Designing a nanobody against bacterial acyl carrier protein

The target, acyl carrier protein: MSEAAVSTLIPDIKEILAQHGRFPVENLSGADDLYNAGLTSLATVAVMLALEDKFNVEFPDTMIGRRTFRSMESIAEAITQLAA

The starting nanobody, numbered sequentially rather than by an antibody scheme: QVQLVESGGGLVQAGGSLRLSCAASGSIFPIDVMGWYRQAPGKQRELVAAIDSDGNTLYADSVKGRFTISRGNAKNTVYLQMNSLSVEDTAVYYCAAFGIGDDDEDEPDLPLRYWGQGTQVTVSS

Structure prediction before any mutation:
């Protein structure tokens, strides 16, 4: 059970989105839809790679899509599952 | 579903050049990004370059200025021009396609990243 682990990941995920997403992230909450906020398909790949490097995980082929990258919370949930 | 056909690998002397090609065919909706990964012996597979349908590109730091990804005239064809090759570039190179579509994706259970069979690039000193 990793509710606390999810919340602790959000600041790191937000920083990666700011560095690689190329859209405004300062005012987003953990549940906000990142694609509505401006995340592109190419930027999703860039963010994924930065997350894999930062958290030492590898996203499987079925996770590299909008459901996983919809929000900072969904990204954090995926990372928590992959790191377990 | 999606078939990725790679070509252009081989043996090359250090300092030389190679051009890799990849064509995606089959059910190619919703492919938005194509690119290249490589895997050297004993290392993890890493993204080398990617390109989207608008022509925007992404490169690994290790290949910037030496490698160029481009789109072909045919839809869903990409090329990787590899210049100034060194022994550290020796790897199996895999074409990859990413189906990162809009919120309205029709097939959420399909793999969202597809792989080619790989082509060996060997750089000799």
């Amino acid at each position: 059970m990793s509710e606390a682990a999810v919340s602790t990941l959000i600041p790191d995920i937000k920083e990666i989105l700011a560095q690689h997403g190329r859209f405004p992230v300062e005012n987003l909450s953990g549940a906000d839809d990142l694609y509505n906020a401006g995340l592109t398909s190419l930027a999703t790949v860039a963010v994924m790679l930065a997350l894999e490097d930062k958290f030492n995980v590898e996203f499987p082929d079925t996770m590299i899509g909008r459901r996983t990258f919809r929000s900072m919370e969904s990204i954090a949930e995926a990372i928590t599952q992959l790191a377990a | 579903q999606v078939q990725l056909v790679e070509s252009g690998g081989g043996l090359v002397q250090a300092g030389g050049s190679l051009r890799l090609s990849c064509a995606a065919s089959g059910s190619i909706f919703p492919i938005d990004v194509m690119g290249w990964y490589r895997q050297a012996p004993g290392k993890q597979r890493e993204l080398v370059a990617a390109i989207d349908s608008d022509g925007n590109t992404l490169y690994a730091d290790s290949v910037k200025g030496r490698f160029t990804i481009s789109r072909g005239n045919a839809k869903n064809t990409v090329y990787l021009q590899m210049n100034s090759l060194s022994v550290e570039d020796t790897a199996v190179y895999y074409c990859a396609a990413f189906g990162i579509g809009d919120d309205d994706e029709d097939e959420p259970d399909l793999p969202l990243r597809y792989w080619g069979q790989g082509t060996q690039v060997t750089v000799s000193s």

Every structure here, and every gain, loss or tie in binding, is computed rather than measured.

1. The first template, meaning the best design so far, is the starting nanobody, whose Gly101 in CDR3 makes a backbone hydrogen bond to target Arg66. True or false: G101Y changes binding very little? False; predicted binding deteriorates. The tyrosine only grazes target Ser41 and Arg66, and nearby binder residues lose contact with target Thr44 and Ile64. This loop may need glycine's flexibility in its present setting.

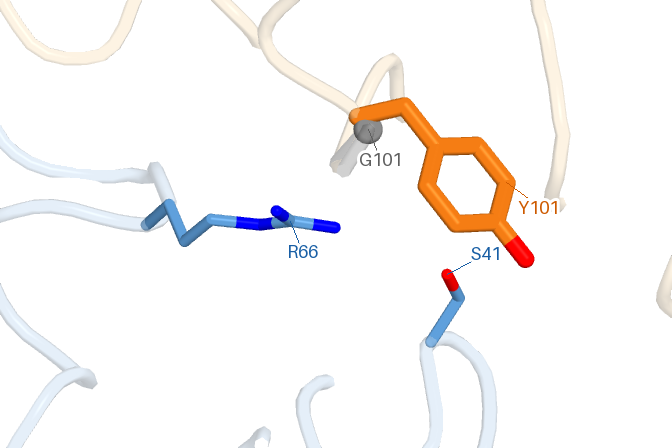
G101Y near target Ser41 and Arg66, with the old side chain gray, the new one orange and target residues blue. The close-ups each come from a single predicted structure, whose polar contacts are dashed; the text goes by what most predictions agree on, which may be fewer bonds.

2. Binder Ile100 in CDR3 rests against target Ser41 and Thr44. What is the expected effect of I100V? It is expected to diminish binding. Valine hardly reaches target Ser41, and binder Leu112 and Arg113 lose their backbone hydrogen bonds with target Asp61. The shorter side chain probably seats the loop less well.

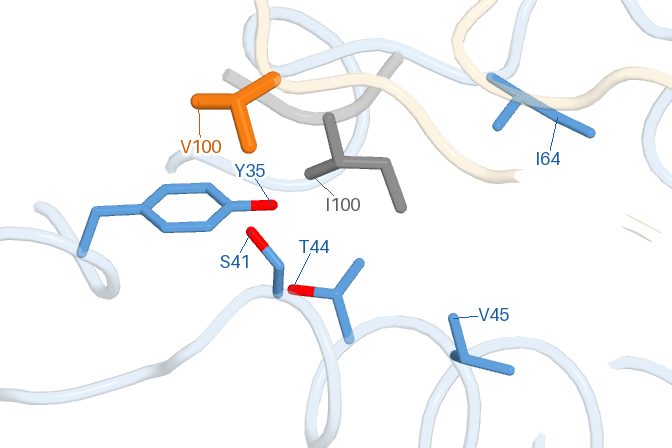
I100V among target Tyr35, Ser41, Thr44, Val45 and Ile64.

3. Binder Phe98 in CDR3 covers target Val45 and Ile64. Is binding increased, decreased or unchanged by F98I? About unchanged, by prediction, so the template stays. Isoleucine keeps only the Ile64 contact, suggesting that a smaller hydrophobic side chain can stand in for the ring.

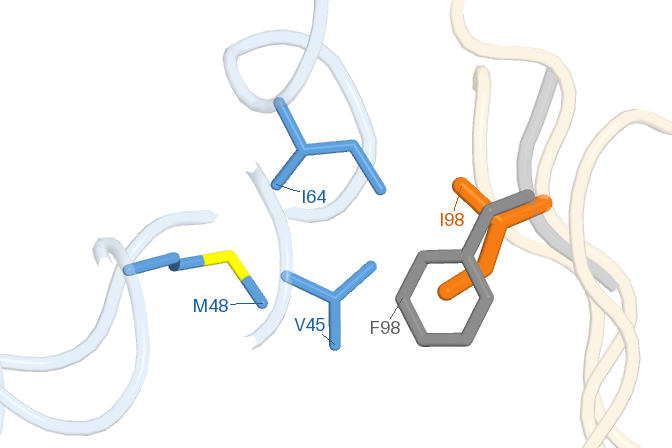
F98I beside target Val45, Met48 and Ile64.

4. Binder Val33 in CDR1 touches target Ser41 and Leu42, while the backbone of binder Pro108 in CDR3 hydrogen-bonds to target Arg67. Is V33Y+P108Q positive, negative or null for affinity? Negative, in the model. The mutant docks differently, with Tyr33 against target Val45, Ala46 and Leu49, and Gln108 just brushing target Arg66. This pair alone cannot show which swap is responsible.

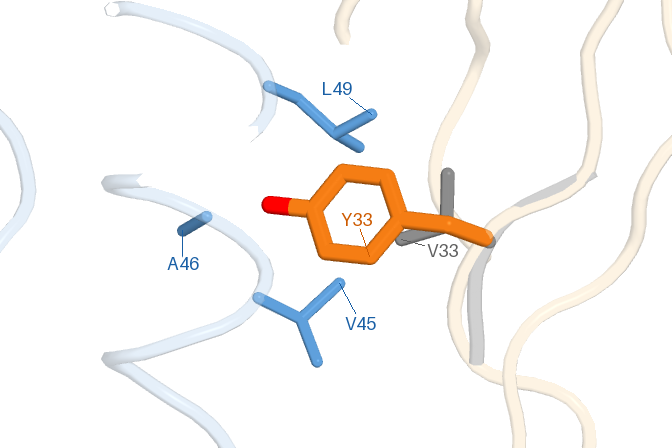
V33Y with target Val45, Ala46 and Leu49, the old binder overlaid on the new pose.

5. Binder Ile100 meets a target helix at Ser41 and Thr44. Is I100Y a gain, a loss or a wash? A predicted loss. Tyrosine trades target Thr44 for Gly65 and Arg66, and the backbone bonds with target Asp61 disappear again. With both smaller and larger replacements faring worse, isoleucine's shape seems to matter.

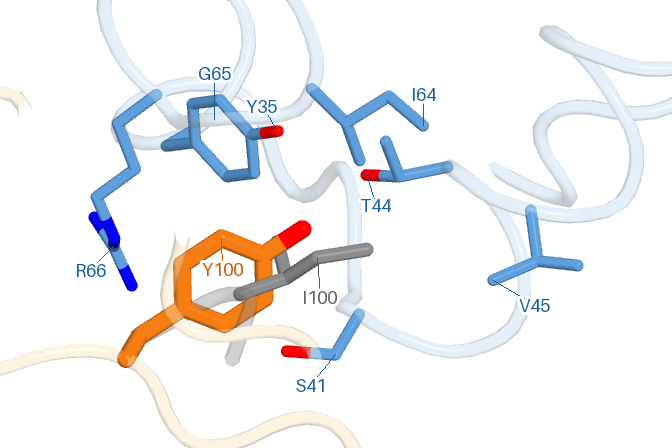
I100Y amid target residues including Ser41, Thr44, Gly65 and Arg66.

6. Binder Pro108 reaches target Arg67 through a backbone hydrogen bond. Is P108D a help, a hindrance or neither? Neither, as computed, and the template keeps proline. Aspartate finds no lasting target contact, so that bond appears dispensable.

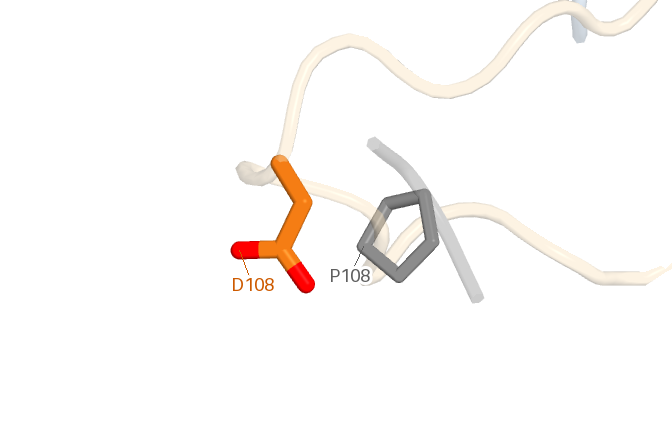
P108D, with the old binder overlaid on the new pose and no target residue close enough to draw.

7. In CDR3, binder Gly101 hydrogen-bonds to target Arg66, which binder Asp103 only skims. True or false: G101E+D103E changes binding very little? True, the prediction says, and neither swap is kept. Both glutamates merely graze the arginine, while binder Asp32 gains a hydrogen bond to target Ser41. Placing opposite charges nearby does not guarantee a salt bridge.

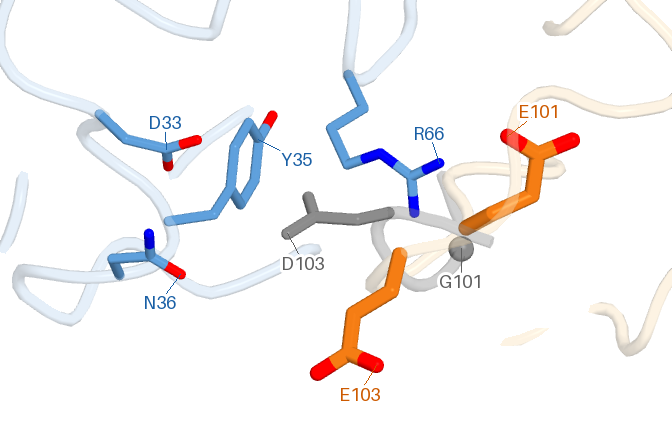
G101E+D103E near target Asp33, Tyr35, Asn36 and Arg66.

8. Binder Val33 sits against target Ser41 and Leu42. What should we expect from V33Y alone? It is expected to diminish binding greatly. The model cannot place this mutant reliably, perhaps because the ring is too large for valine's space against the helix. The contacts do not explain why V33Y+P108Q suffers less.

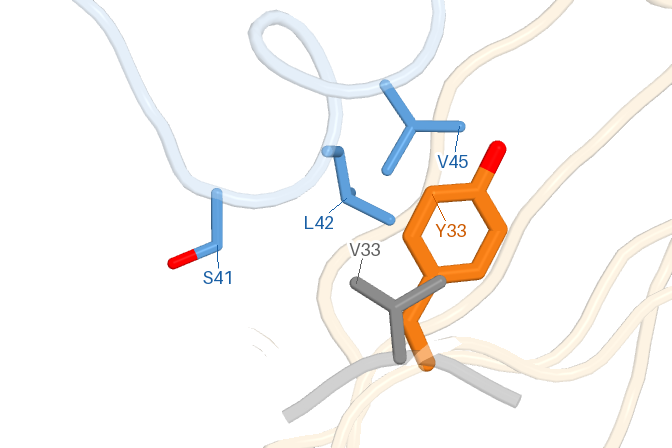
V33Y beside target Ser41, Leu42 and Val45.

9. Binder Asp32 in CDR1 makes glancing contact with target Ser41. Does D32S leave binding increased, decreased or unchanged? Decreased, by prediction. Serine's contact is just as faint, but binder Leu112 and Arg113 lose their backbone bonds with target Asp61. The effect seems indirect, and the local contacts do not explain it.

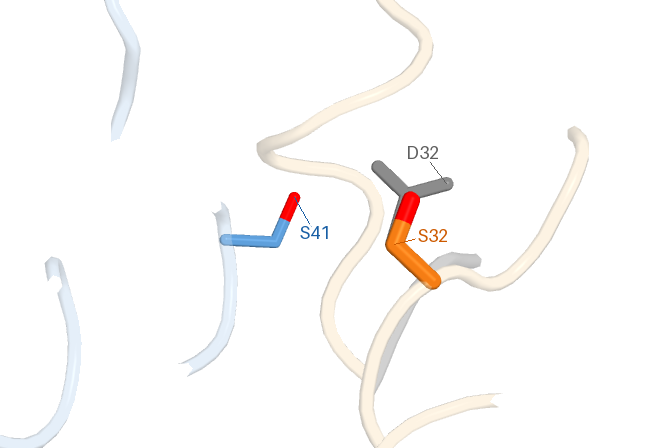
D32S next to target Ser41.

10. Binder Asp104 in CDR3 has no consistent partner on the target. Would you rate D104N positive, negative or null for affinity? Positive, as modelled, and this mutant becomes the template. Asparagine hydrogen-bonds to the backbone of target Thr62 and engages target Arg67 through both side chain and backbone. Binder Ile100 and Asp102 also gain backbone-to-backbone bonds with target Arg66. Unlike a carboxylate, an amide can donate a hydrogen bond to a backbone carbonyl, which plausibly anchors the loop.

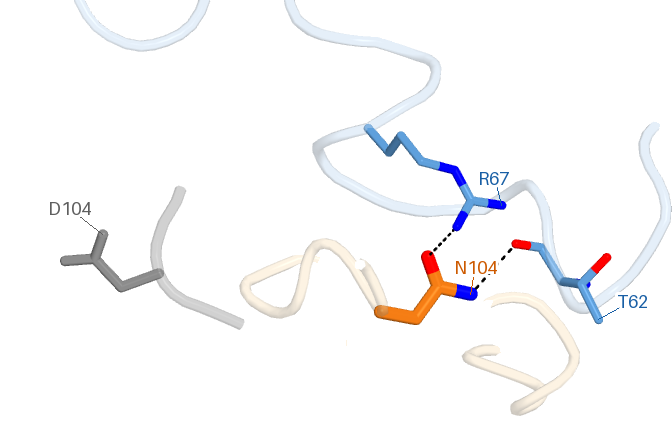
D104N with target Thr62 and Arg67, the old binder overlaid on the new pose.

11. In this template, binder Gly101 only brushes target Arg66. G101Y here: gain, loss or wash? A large predicted loss. Tyrosine contacts target Gly65 and pairs backbones with Arg66, but the nanobody shifts, pulling its Leu47, Asp52 and Leu58 off target Leu49, Leu42 and Ala46, respectively. Accommodating the ring apparently costs the fit along the helix.

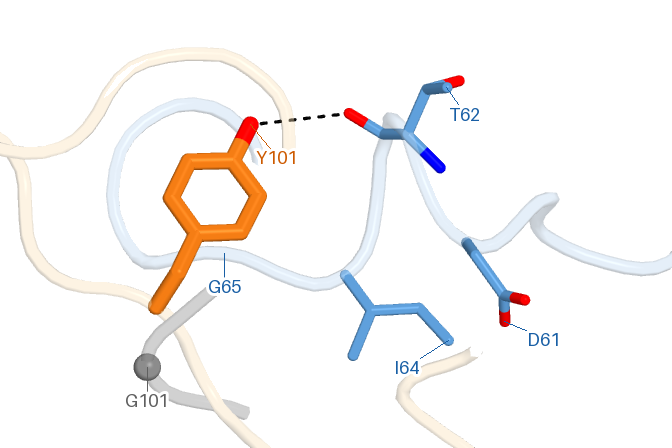
G101Y with target Asp61, Thr62, Ile64 and Gly65, the old binder overlaid on the new pose.

12. Binder Asp102, which forms a salt bridge with target Arg66 in the starting design, now holds it backbone to backbone. What is your verdict on D102V: help, hindrance or neither? A predicted help, and it joins D104N in the template. Valine keeps the backbone bond and binder Ile100 gains contact with target Val45, though binder Asn104 loses its backbone bond to target Arg67. Branched valine may favor an extended backbone suited to this pairing, or ease repulsion within a very acidic loop.

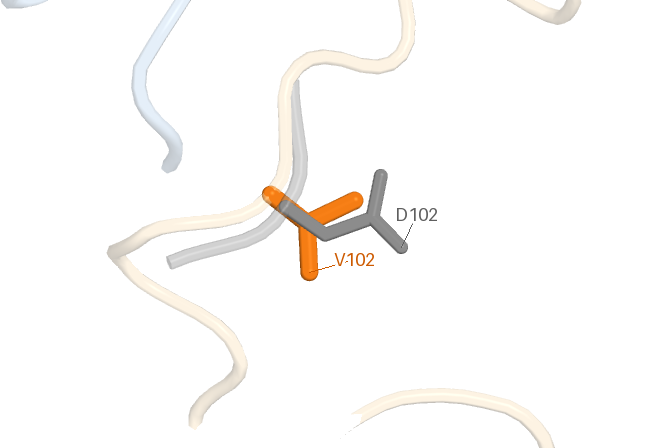
D102V, with no target residue close enough to draw.

13. Binder Asp52 in CDR2 lies against target Leu42. True or false: D52Y changes binding very little? False; predicted binding deteriorates sharply. The nanobody adopts another pose, with tyrosine farther along the helix at target Ala46 and Leu49. The original arrangement probably lacks room for a ring.

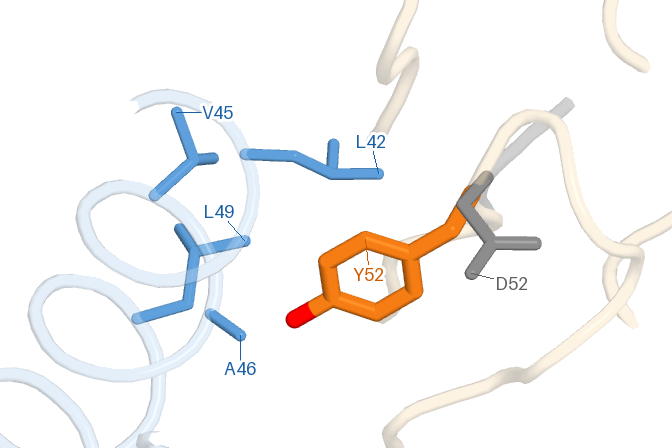
D52Y with target Leu42, Val45, Ala46 and Leu49, the old binder overlaid on the new pose.

14. Binder Asp103 now leans on target Arg66 and Arg67 and forms a salt bridge with Arg70. Binder Arg113, late in CDR3, holds target Asp61 by a salt bridge and a backbone bond, touches Ile64 and hydrogen-bonds to the Phe59 backbone. What is the expected effect of D103K+R113K? It is expected to diminish binding greatly. Lys103 loses its salt bridge, while Lys113 keeps its own but drops the hydrogen bonds. The pose shifts, and backbone pairing with target Arg66 breaks. Positive charge beside the target's arginines and the loss of arginine's forked hydrogen-bonding tip could each hurt, but neither swap is tested alone.

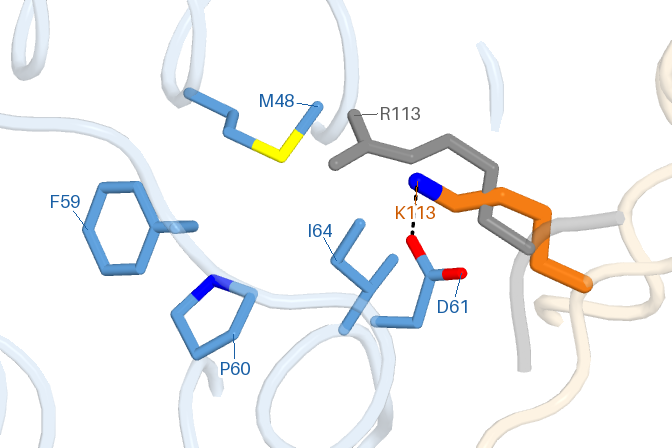
R113K among target Met48, Phe59, Pro60, Asp61 and Ile64.

15. Binder Pro111 in CDR3 scarcely meets target Asp61 and Thr62. With P111L, is binding increased, decreased or unchanged? Greatly decreased, in the model. Leucine makes a backbone bond with target Ile64, but the nanobody slides, separating its Val33 from target Val45 and its Phe98 from target Ile64. Proline's rigidity likely shapes the loop despite its slight contact.

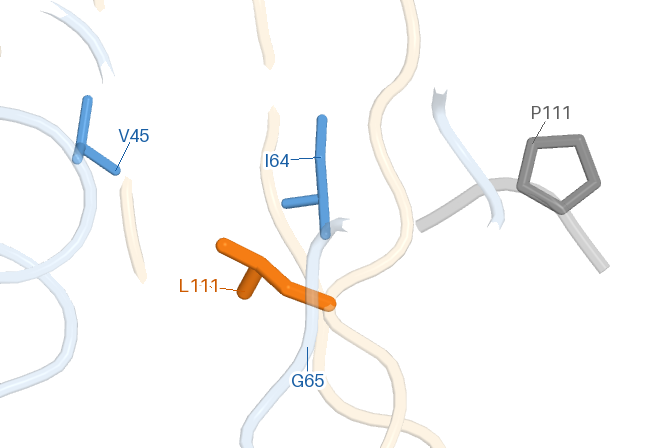
P111L with target Val45, Ile64 and Gly65, the old binder overlaid on the new pose.

16. Binder Gly99 lightly touches target Ile64 and Gly65, and binder Gly101 grazes target Ser41 and Arg66. Is G99L+G101Y positive, negative or null for affinity? Positive, by prediction, and both swaps enter the template. Tyr101 settles against target Tyr35 and Ser41 and hydrogen-bonds to the latter's backbone, while Leu99 only skims target Gly65. Binder Ile100 trades target Val45 for Tyr35, and binder Asp32 lets go of target Ser41. Since G101Y alone fares worse on two earlier templates, the ring may need Leu99, Val102 or both to orient it.

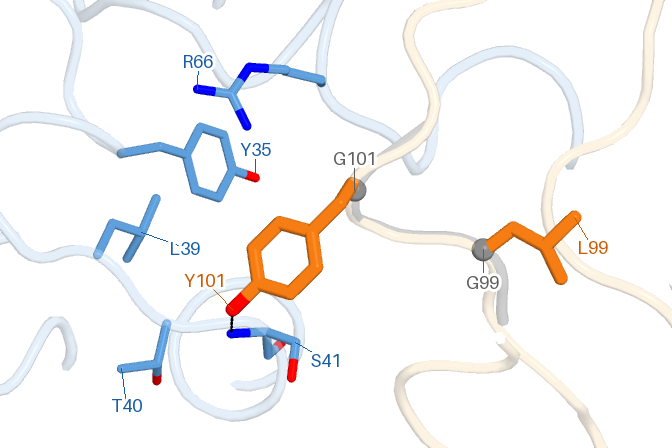
G99L+G101Y near target Tyr35, Leu39, Thr40, Ser41 and Arg66.

17. Binder Ile100 now fits against target Tyr35, Ser41 and Thr44 and pairs backbones with Arg66. Is I100P a gain, a loss or a wash? A large predicted loss. Proline retains only a faint touch on target Ser41, and binder Tyr101 loses its hold on that serine. Proline lacks a backbone amide hydrogen and isoleucine's reach, which probably undoes both pairing and packing.

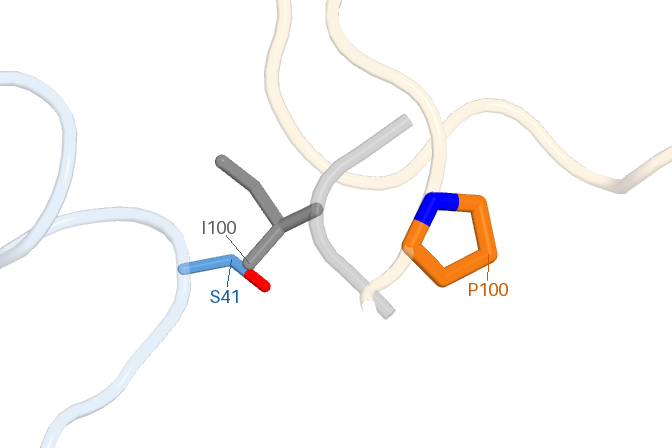
I100P with target Ser41, the old binder overlaid on the new pose.

The best design overall carries G99L+G101Y+D102V+D104N and ranks far above the start, with a confidently predicted interface: QVQLVESGGGLVQAGGSLRLSCAASGSIFPIDVMGWYRQAPGKQRELVAAIDSDGNTLYADSVKGRFTISRGNAKNTVYLQMNSLSVEDTAVYYCAAFLIYVDNEDEPDLPLRYWGQGTQVTVSS

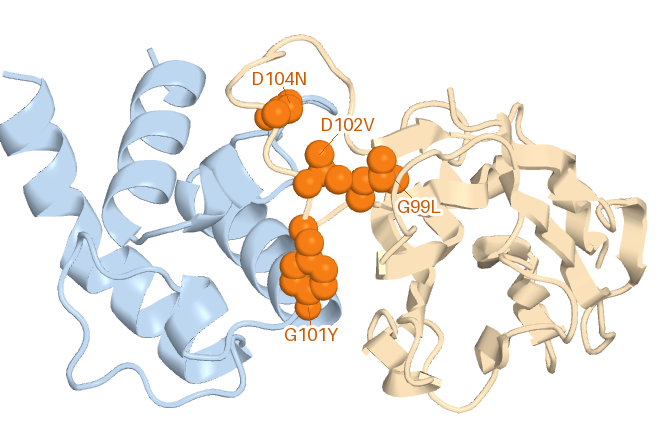
The final complex, with the target pale blue, the binder pale orange and side chains that differ from the start as orange spheres.

Against the target helix running through Ser41 to Leu49, the predictions favor compact side chains at binder positions 33 and 52, supported by binder Leu47 and Leu58. Position 98 suits a hydrophobic residue, either phenylalanine or isoleucine, while position 100 prefers isoleucine to every replacement tried. Tyrosine at 101 reaches target Tyr35 and Ser41, but is favored only in the mutant that also has Leu99 and Val102.

Around the target's arginines, the predictions favor well-placed hydrogen bonds over sheer negative charge. Binder Ile100 and Val102 pair with the backbone of target Arg66, neutral Asn104 links target Thr62 and Arg67, and acidic Asp103 meets target Arg70. Binder Leu112, Arg113 and Trp115 hold target Asp61. The changes to avoid are bulky rings at binder positions 33 and 52, lysines at 103 and 113 together, and D32S or P111L, which replace residues that seem to matter more than their light contacts suggest.